Student: The target is peptide deformylase from candidate phyla bacteria: MALSVLKYPASGLRKKAAPVEKIGEEIFNLVEAMIETMLTEDGLGLAANQVGKDSRIFVLNTTPREEQPQSMAFINPVVLHQEGEVKGEEGCLSFPELYLDIARPEKVRIYAKDLYNEGFILDVAGILARAVMHEMDHLNGILFIDHAADTDRENLQKYLAGLAKEVEVREER

The starting minibinder is: SEEIIEAILDILDLEEEDLEEAREELSKMEDPEDIAVKLYQLIWNSQTMGKLVELTEEEEEEAEELWKEFMEENGLNFKEYER

The two are predicted to dock like this:
């Protein structure tokens, strides 16, 4: 069952995720729902923070160019190594229609537990390395707007101002 | 083993406060897999950990060999994927 994605400035997006201590049915159901939500929203990744959960989990579509996506879950993930730097366009499901140029490592080696509590290492490059670092930030309450370049600041300020007006209108209703 | 852990920490040549913090953190870990992951991060200076240690190529190679020995001694072998 798909979950509701939190939108900025929802406070849940700024919480630091807590480590998962036991992988039981609740975690399995959460991961399954997160993958469904990510794929339904046509996202490349999704962090538990974005669905209002404080578990240190993100999911990733590791085959975004294929019709049959191969999604992976990353429980208690740790970046082991990163290399290079490339600037590229990023979006986020929690910021509809906002795109910013963000610098990220070109290559990333990440360790995580899977749903069976077995450790694995994933080496990614390019857009998937970008997605991994984006999702790792979410788990620490860091949002991609925190990395915005000076050249994007005016666009970002317009976007944020629009959100503030929407919140005020809703609260007055 | 604790001997391998200390050998790695000696190579890192951390400031005394950072060294004590690393030892305390590692001593709380019961799972050798968690220890291996932490040691890897200390050796290769993951930016997500917020600490940087500059090693020479020789020091890095020596630390890597010790880390692999730790992995082997504890029967650790992570499945590796590439995308």
């Amino acid at each position: 069952m798909a979950l509701s994605v939190l939108k900025y400035p929802a406070s849940g997006l700024r919480k630091k995720a807590a480590p998962v201590e036991k992988i039981g049915e609740e975690i399995f159901n959460l991961v399954e729902a997160m993958i469904e939500t990510m794929l339904t929203e046509d996202g490349l990744g999704l962090a538990a923070n974005q669905v209002g959960k404080d578990s240190r989990i993100f999911v990733l579509n590791t085959t975004p160019r294929e019709e049959q996506p191969q999604s992976m879950a990353f429980i208690n993930p740790v970046v082991l190594h990163q290399e290079g730097e490339v600037k590229g366009e990023e979006g986020c499901l929690s910021f509809p229609e906002l795109y910013l140029d963000i610098a990220r490592p070109e290559k990333v080696r990440i360790y995580a537990k899977d749903l069976y509590n077995e450790g694995f290492i994933l080496d990614v490059a390019g857009i998937l390395a970008r997605a991994v670092m984006h999702e790792m930030d979410h788990l620490n309450g860091i949002l991609f707007i925190d990395h915005a370049a000076d050249t994007d600041r005016e666009n970002l300020q317009k976007y944020l101002a629009g959100l503030a007006k929407e919140v005020e209108v809703r609260e007055e209703r | 083993s604790e001997e391998i852990i200390e050998a790695i920490l000696d190579i890192l040549d951390l400031e005394e406060e950072d060294l004590e913090e690393a030892r305390e953190e590692l001593s709380k870990m019961e799972d050798p897999e968690d220890i291996a992951v932490k040691l890897y991060q200390l050796i290769w200076n993951s930016q997500t950990m917020g600490k940087l240690v500059e090693l020479t190529e020789e020091e890095e190679e020596e630390a890597e060999e010790l880390w692999k020995e730790f992995m082997e001694e504890n029967g650790l072998n992570f499945k590796e994927y590439e995308r």

Tutor: All structures here are computed, as is every judgement that a change strengthens, weakens or preserves binding.

Student: Binder Tyr81 packs against target Phe120 and pairs its backbone with Ile121 and Asp123, while binder Arg83 contacts target Thr62, Leu122 and Asp123. Does Tyr81Ile+Arg83Asn damage binding?

Tutor: It does; predicted binding suffers. Ile81 packs against target Met72, Phe120 and Leu122, but Asn83 hardly reaches the target, and both lose their backbone hydrogen bonds to Asp123. The binder's strand probably loosens, though either change could be responsible.

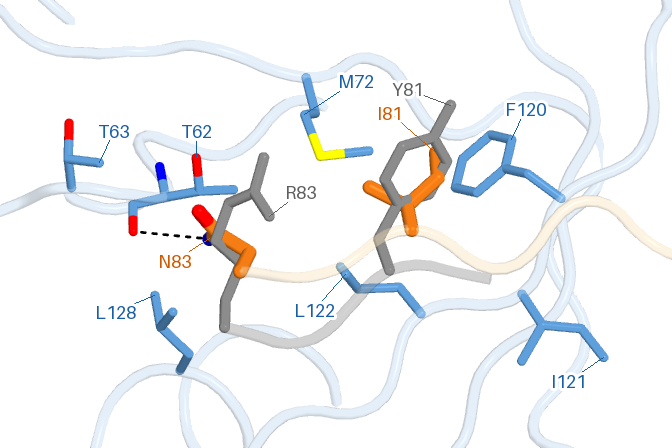
Tyr81Ile+Arg83Asn near target Thr62, Phe120 and Leu122, with old side chains gray, new ones orange and target residues blue. Here and below, any dashes link polar atoms that lie close in one sampled model; the text goes by what most predictions agree on, which may be fewer bonds.

Student: Binder Glu80 forms a salt bridge with target Arg109 but sits near the like-charged Asp123. How would you categorise Glu80Arg?

Tutor: Affinity-neutral, by prediction. Arg80 now sits near the like-charged Arg109, which gains a hydrogen bond from binder Tyr40. The salt bridge seems dispensable. We keep the starting design.

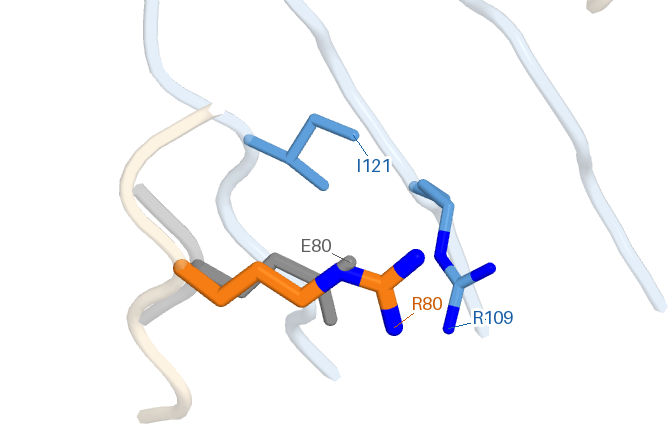
Glu80Arg beside target Arg109 and Ile121.

Student: Binder Ser46 hydrogen-bonds to the backbone of target Val79, and binder Glu60 has no steady contact. Gain, loss or no change from Ser46Ala+Glu60Lys?

Tutor: A predicted gain, making this the best design so far. Ala46 packs against target Val79, Leu80 and His81. Binder Gln41 takes over the bond to Val79, and Tyr40 bonds to target Arg109. Lys60 stays off the interface, so a better-seated helix around Ala46 is plausible, but neither change is tested alone.

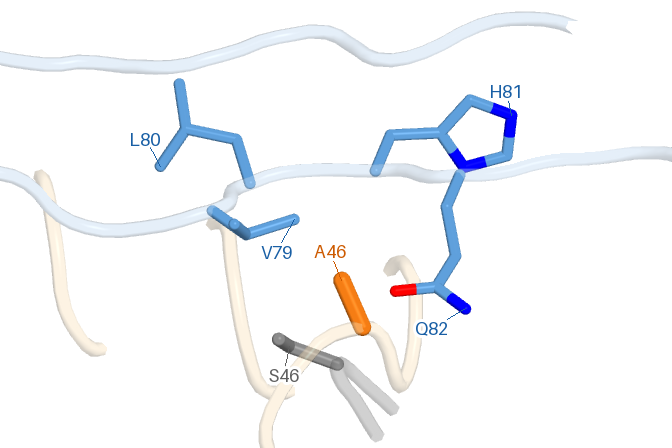
Ser46Ala beside target Val79, Leu80 and His81.

Student: Binder Val37 rests on target Val78 and Tyr111. Summarise the consequence of Val37Glu.

Tutor: Greatly reduced binding is predicted, with no reliable bound structure. Burying a charge against that hydrophobic patch would probably be costly.

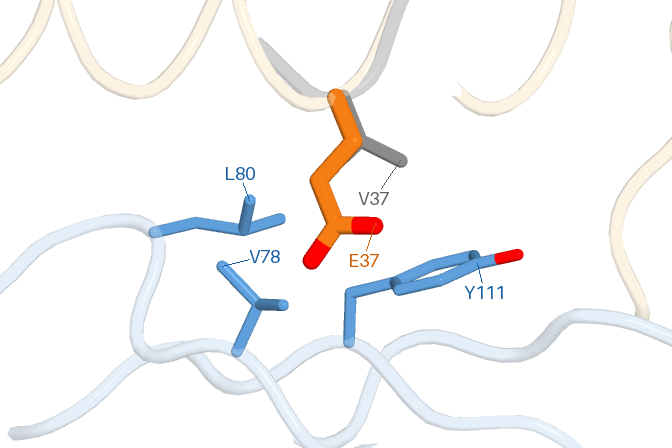
Val37Glu, overlaid on the earlier pose, near target Val78, Leu80 and Tyr111.

Student: Binder Thr56 lies in a loop without lasting target contact. Tell me what Thr56Ser does to affinity.

Tutor: It leaves predicted affinity about the same. Ser56 also stays clear of the target, so the missing methyl group probably matters little. We keep threonine.

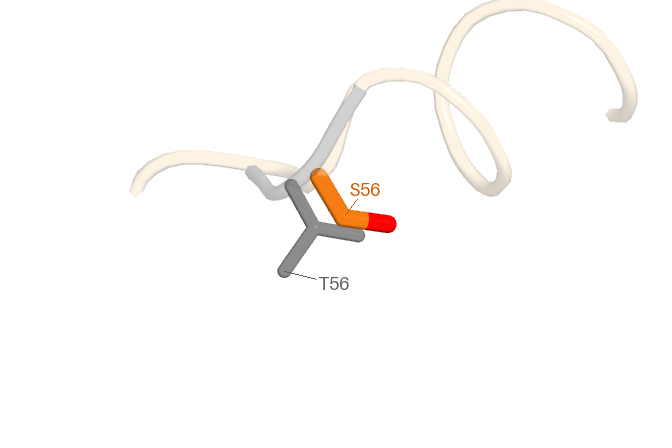
Thr56Ser, with no target residue close enough to draw.

Student: Binder Glu80 still lies by target Arg109 and Asp123. After Glu80Ile, is binding more or less avid?

Tutor: Apparently neither, in the model. Ile80 packs against target Ile121, and binder Trp44 gains contact with target Leu80 and Gln82. Packing may offset the lost salt bridge. Glu80 stays.

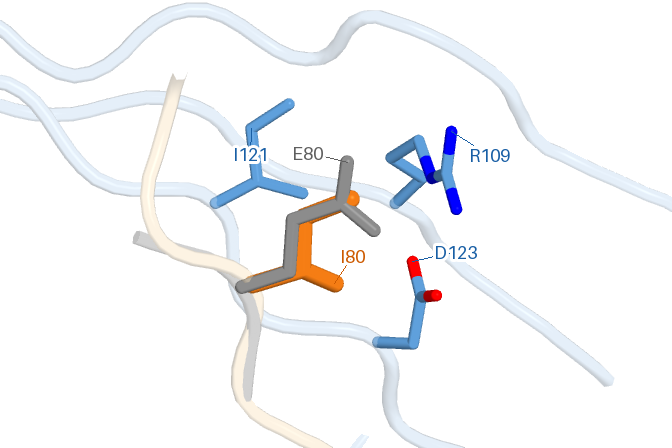
Glu80Ile among target Arg109, Ile121 and Asp123.

Student: Binder Met49 has no steady contact, and Glu80 has its bridge to target Arg109. Assess whether Met49Ser+Glu80Arg damages binding.

Tutor: It doesn't; predicted binding is stable. Ser49 makes no steady contact either. Arg80 packs against target Ile121 but lies near Arg109, so packing and repulsion may cancel. Neither change is kept.

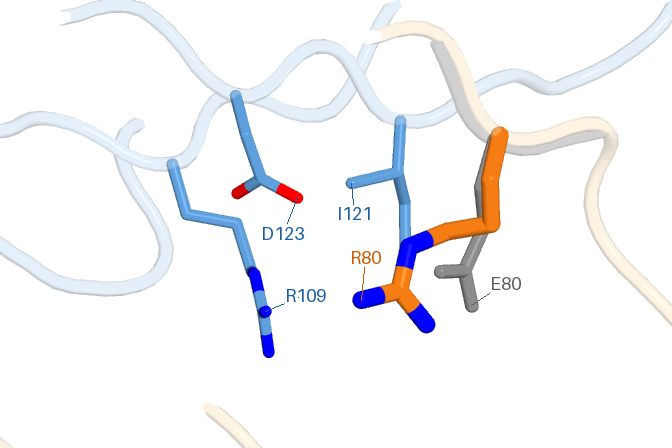
Glu80Arg near target Arg109, Ile121 and Asp123.

Student: Binder Tyr40 packs against target Leu80 and Arg109, and hydrogen-bonds to the latter. Is Tyr40Leu affinity-enhancing, reducing or neutral?

Tutor: Affinity-enhancing, by prediction, and this becomes the best design so far. Leu40 only grazes the target, and binder Glu80 loses its salt bridge. However, binder Trp44 now packs against target Leu80 and Arg109 and makes a backbone hydrogen bond with His81. The smaller residue may give the tryptophan room to settle.

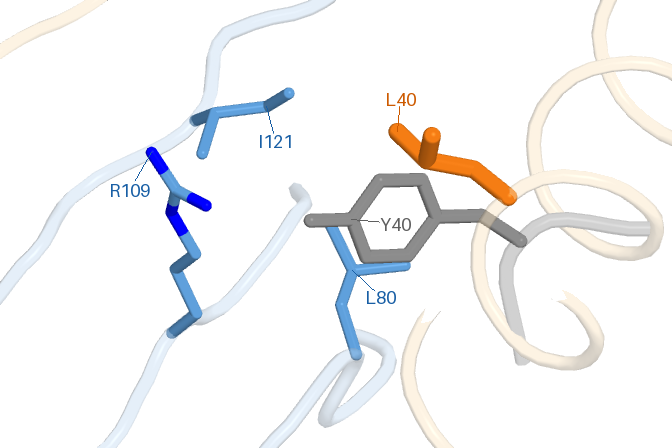
Tyr40Leu near target Leu80, Arg109 and Ile121.

Student: Binder Lys79 pairs its backbone with target Gly119 and Ile121, and Arg83 holds target Thr62, Leu122 and Asp123. Gain, loss or no change from Lys79Leu+Arg83Asn?

Tutor: A large predicted loss, with no trustworthy pose. Both mutants carrying Asn83 fare worse, which suggests it is too short to replace arginine, but it is never tested alone.

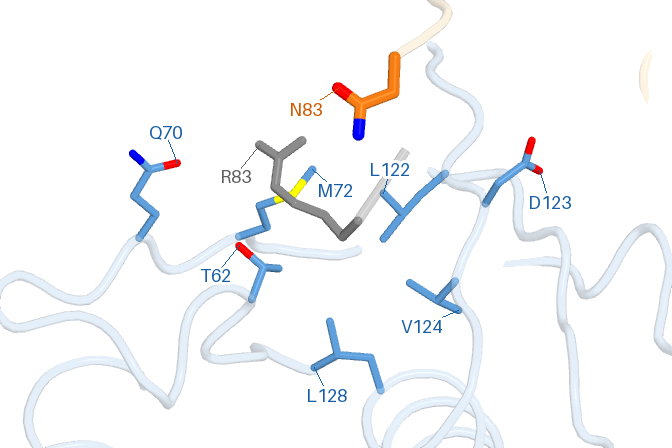
Arg83Asn, overlaid on the earlier pose, near target Thr62, Leu122 and Asp123.

Student: Binder Phe78 packs against target Tyr111, Gly119 and Ile121, and binder Glu82 against target Asp123. What is the consequence of Phe78Arg+Glu82Lys?

Tutor: Sharply reduced binding in the prediction, and no dependable placement of the binder. Arginine probably suits that largely hydrophobic surface less than an aromatic ring does, though Lys82 may contribute.

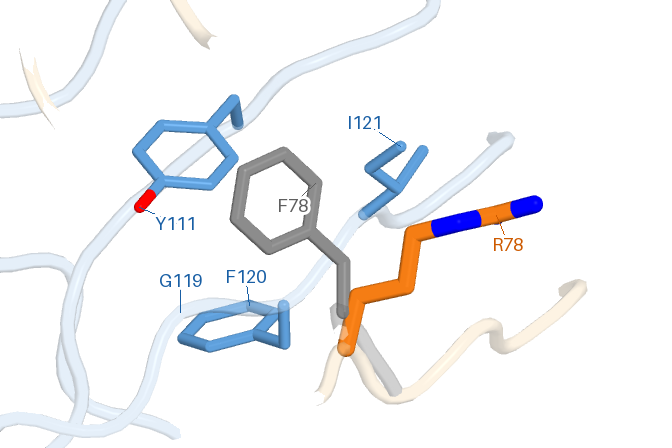
Phe78Arg near target Tyr111, Gly119, Phe120 and Ile121.

Student: Binder Glu82 touches target Asp123, while Arg83 hydrogen-bonds to target Thr62 and the Asp123 backbone. Tell me what Glu82Pro+Arg83Phe does to affinity.

Tutor: It lowers predicted affinity greatly. Pro82 has no steady contact. Phe83 still packs against target Thr62 and Leu122, but both hydrogen bonds vanish, as does binder Tyr81's backbone bond to Asp123. Proline may distort the strand, and phenylalanine lacks arginine's polar tip; their effects can't be separated.

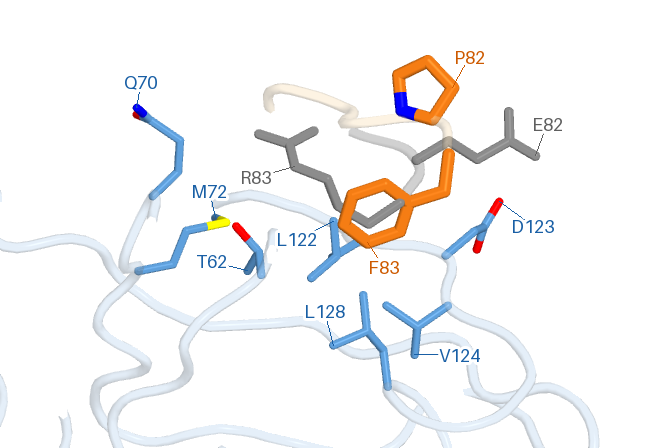
Glu82Pro+Arg83Phe near target Thr62, Leu122 and Asp123.

Student: Binder Glu33 packs against and hydrogen-bonds to target Tyr111, and forms a salt bridge with Lys113. After Glu33Asp, is binding more or less avid?

Tutor: Far less avid, the model suggests. Asp33 keeps the salt bridge but loses Tyr111. Along the helix, binder Val37 leaves target Val78, and Gln41 loses its bond to Val79. Reach seems to matter here, since the charge is unchanged.

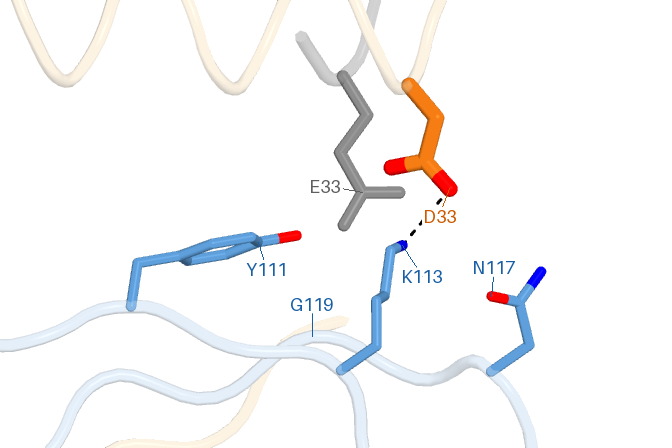
Glu33Asp near target Tyr111 and Lys113.

Student: Binder Val37 sits against target Val78 and Tyr111. Does Val37Thr damage binding?

Tutor: It does; predicted binding suffers badly, and no convincing pose emerges. Threonine is nearly valine's shape but swaps a methyl for a hydroxyl, so this patch seems to reject even modest polarity.

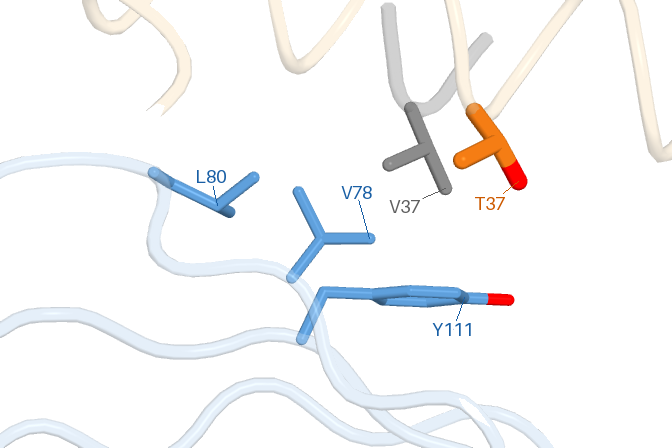
Val37Thr, overlaid on the earlier pose, near target Val78, Leu80 and Tyr111.

Student: Besides Val37's contacts with target Val78 and Tyr111, binder Trp44 packs against target Leu80, His81 and Arg109. How would you categorise Val37Leu+Trp44Phe?

Tutor: Strongly affinity-reducing, by prediction. The binder shifts: Leu37 keeps only Tyr111, Phe44 merely brushes the target, and binder Gln41 loses target Val79 and Leu80. Both new residues are hydrophobic, so shape is the likely problem, at either or both positions.

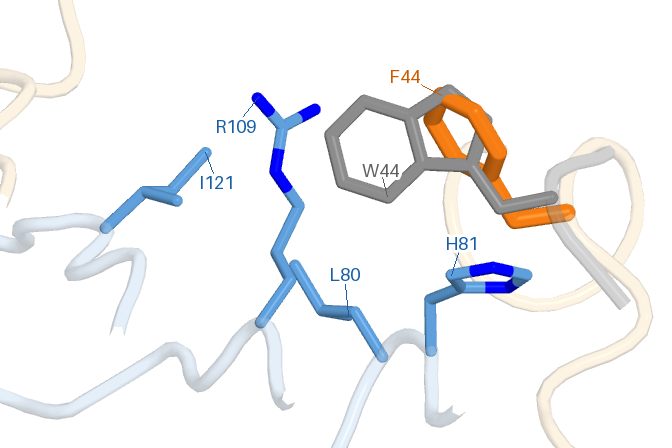
Trp44Phe near target Leu80, His81 and Arg109.

Student: Binder Glu80 now only skims target Ile121, and Glu82 packs against target Asp123. Gain, loss or no change from Glu80Arg+Glu82Tyr?

Tutor: A predicted gain, and both changes are kept. Arg80 packs against Ile121 and forms a salt bridge with Asp123, despite nearby Arg109. Tyr82 packs against Asp123, binder Tyr81 gains target Met72, and Arg83 bonds to target Gln70. Removing acids near Asp123 may help. Arg80 was neutral in earlier backgrounds, so neither change can take sole credit.

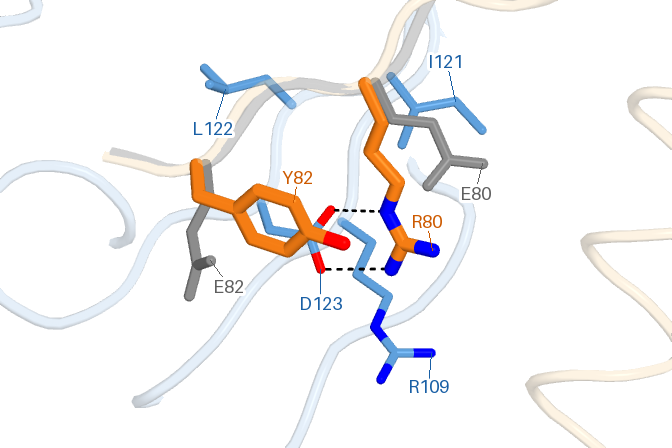
Glu80Arg+Glu82Tyr near target Arg109, Ile121 and Asp123.

Student: Which design is best overall?

Tutor: The one carrying Tyr40Leu+Ser46Ala+Glu60Lys+Glu80Arg+Glu82Tyr, predicted to bind far better than the start: SEEIIEAILDILDLEEEDLEEAREELSKMEDPEDIAVKLLQLIWNAQTMGKLVELTEEEKEEAEELWKEFMEENGLNFKRYYR

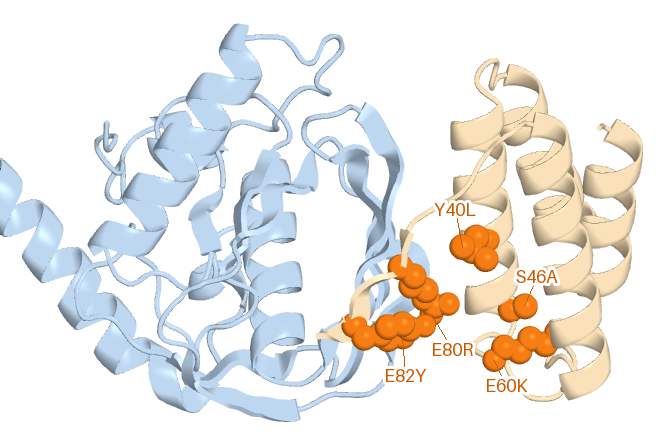
The final complex, target pale blue and binder pale orange, with side chains that differ from the start as orange spheres.

Student: What does this target want from a binder?

Tutor: The predictions favor a helix resting on the target's strands, plus a binder strand pairing with target Ile121 and Asp123.

On the helix, they favor glutamate at 33, long enough to reach target Tyr111 as well as Lys113, and small, hydrophobic valine at 37. Gln41 bonds to target Val79, while Trp44 covers Leu80, His81 and Arg109, apparently helped by leucine at 40. Alanine at 46 is favored, at least alongside Lys60.

In and beside the strand, the best design keeps aromatic Phe78 and Tyr81 on hydrophobic surfaces, and long, polar Arg83 reaching target Thr62 and Gln70. Position 80 tolerates varied side chains, with arginine favored alongside Tyr82.

The clearest things to avoid are polarity at 37 and a shorter acid at 33. Paired changes also warn against proline in the strand, charge at 78, replacing Arg83, and enlarging 37 while shrinking 44.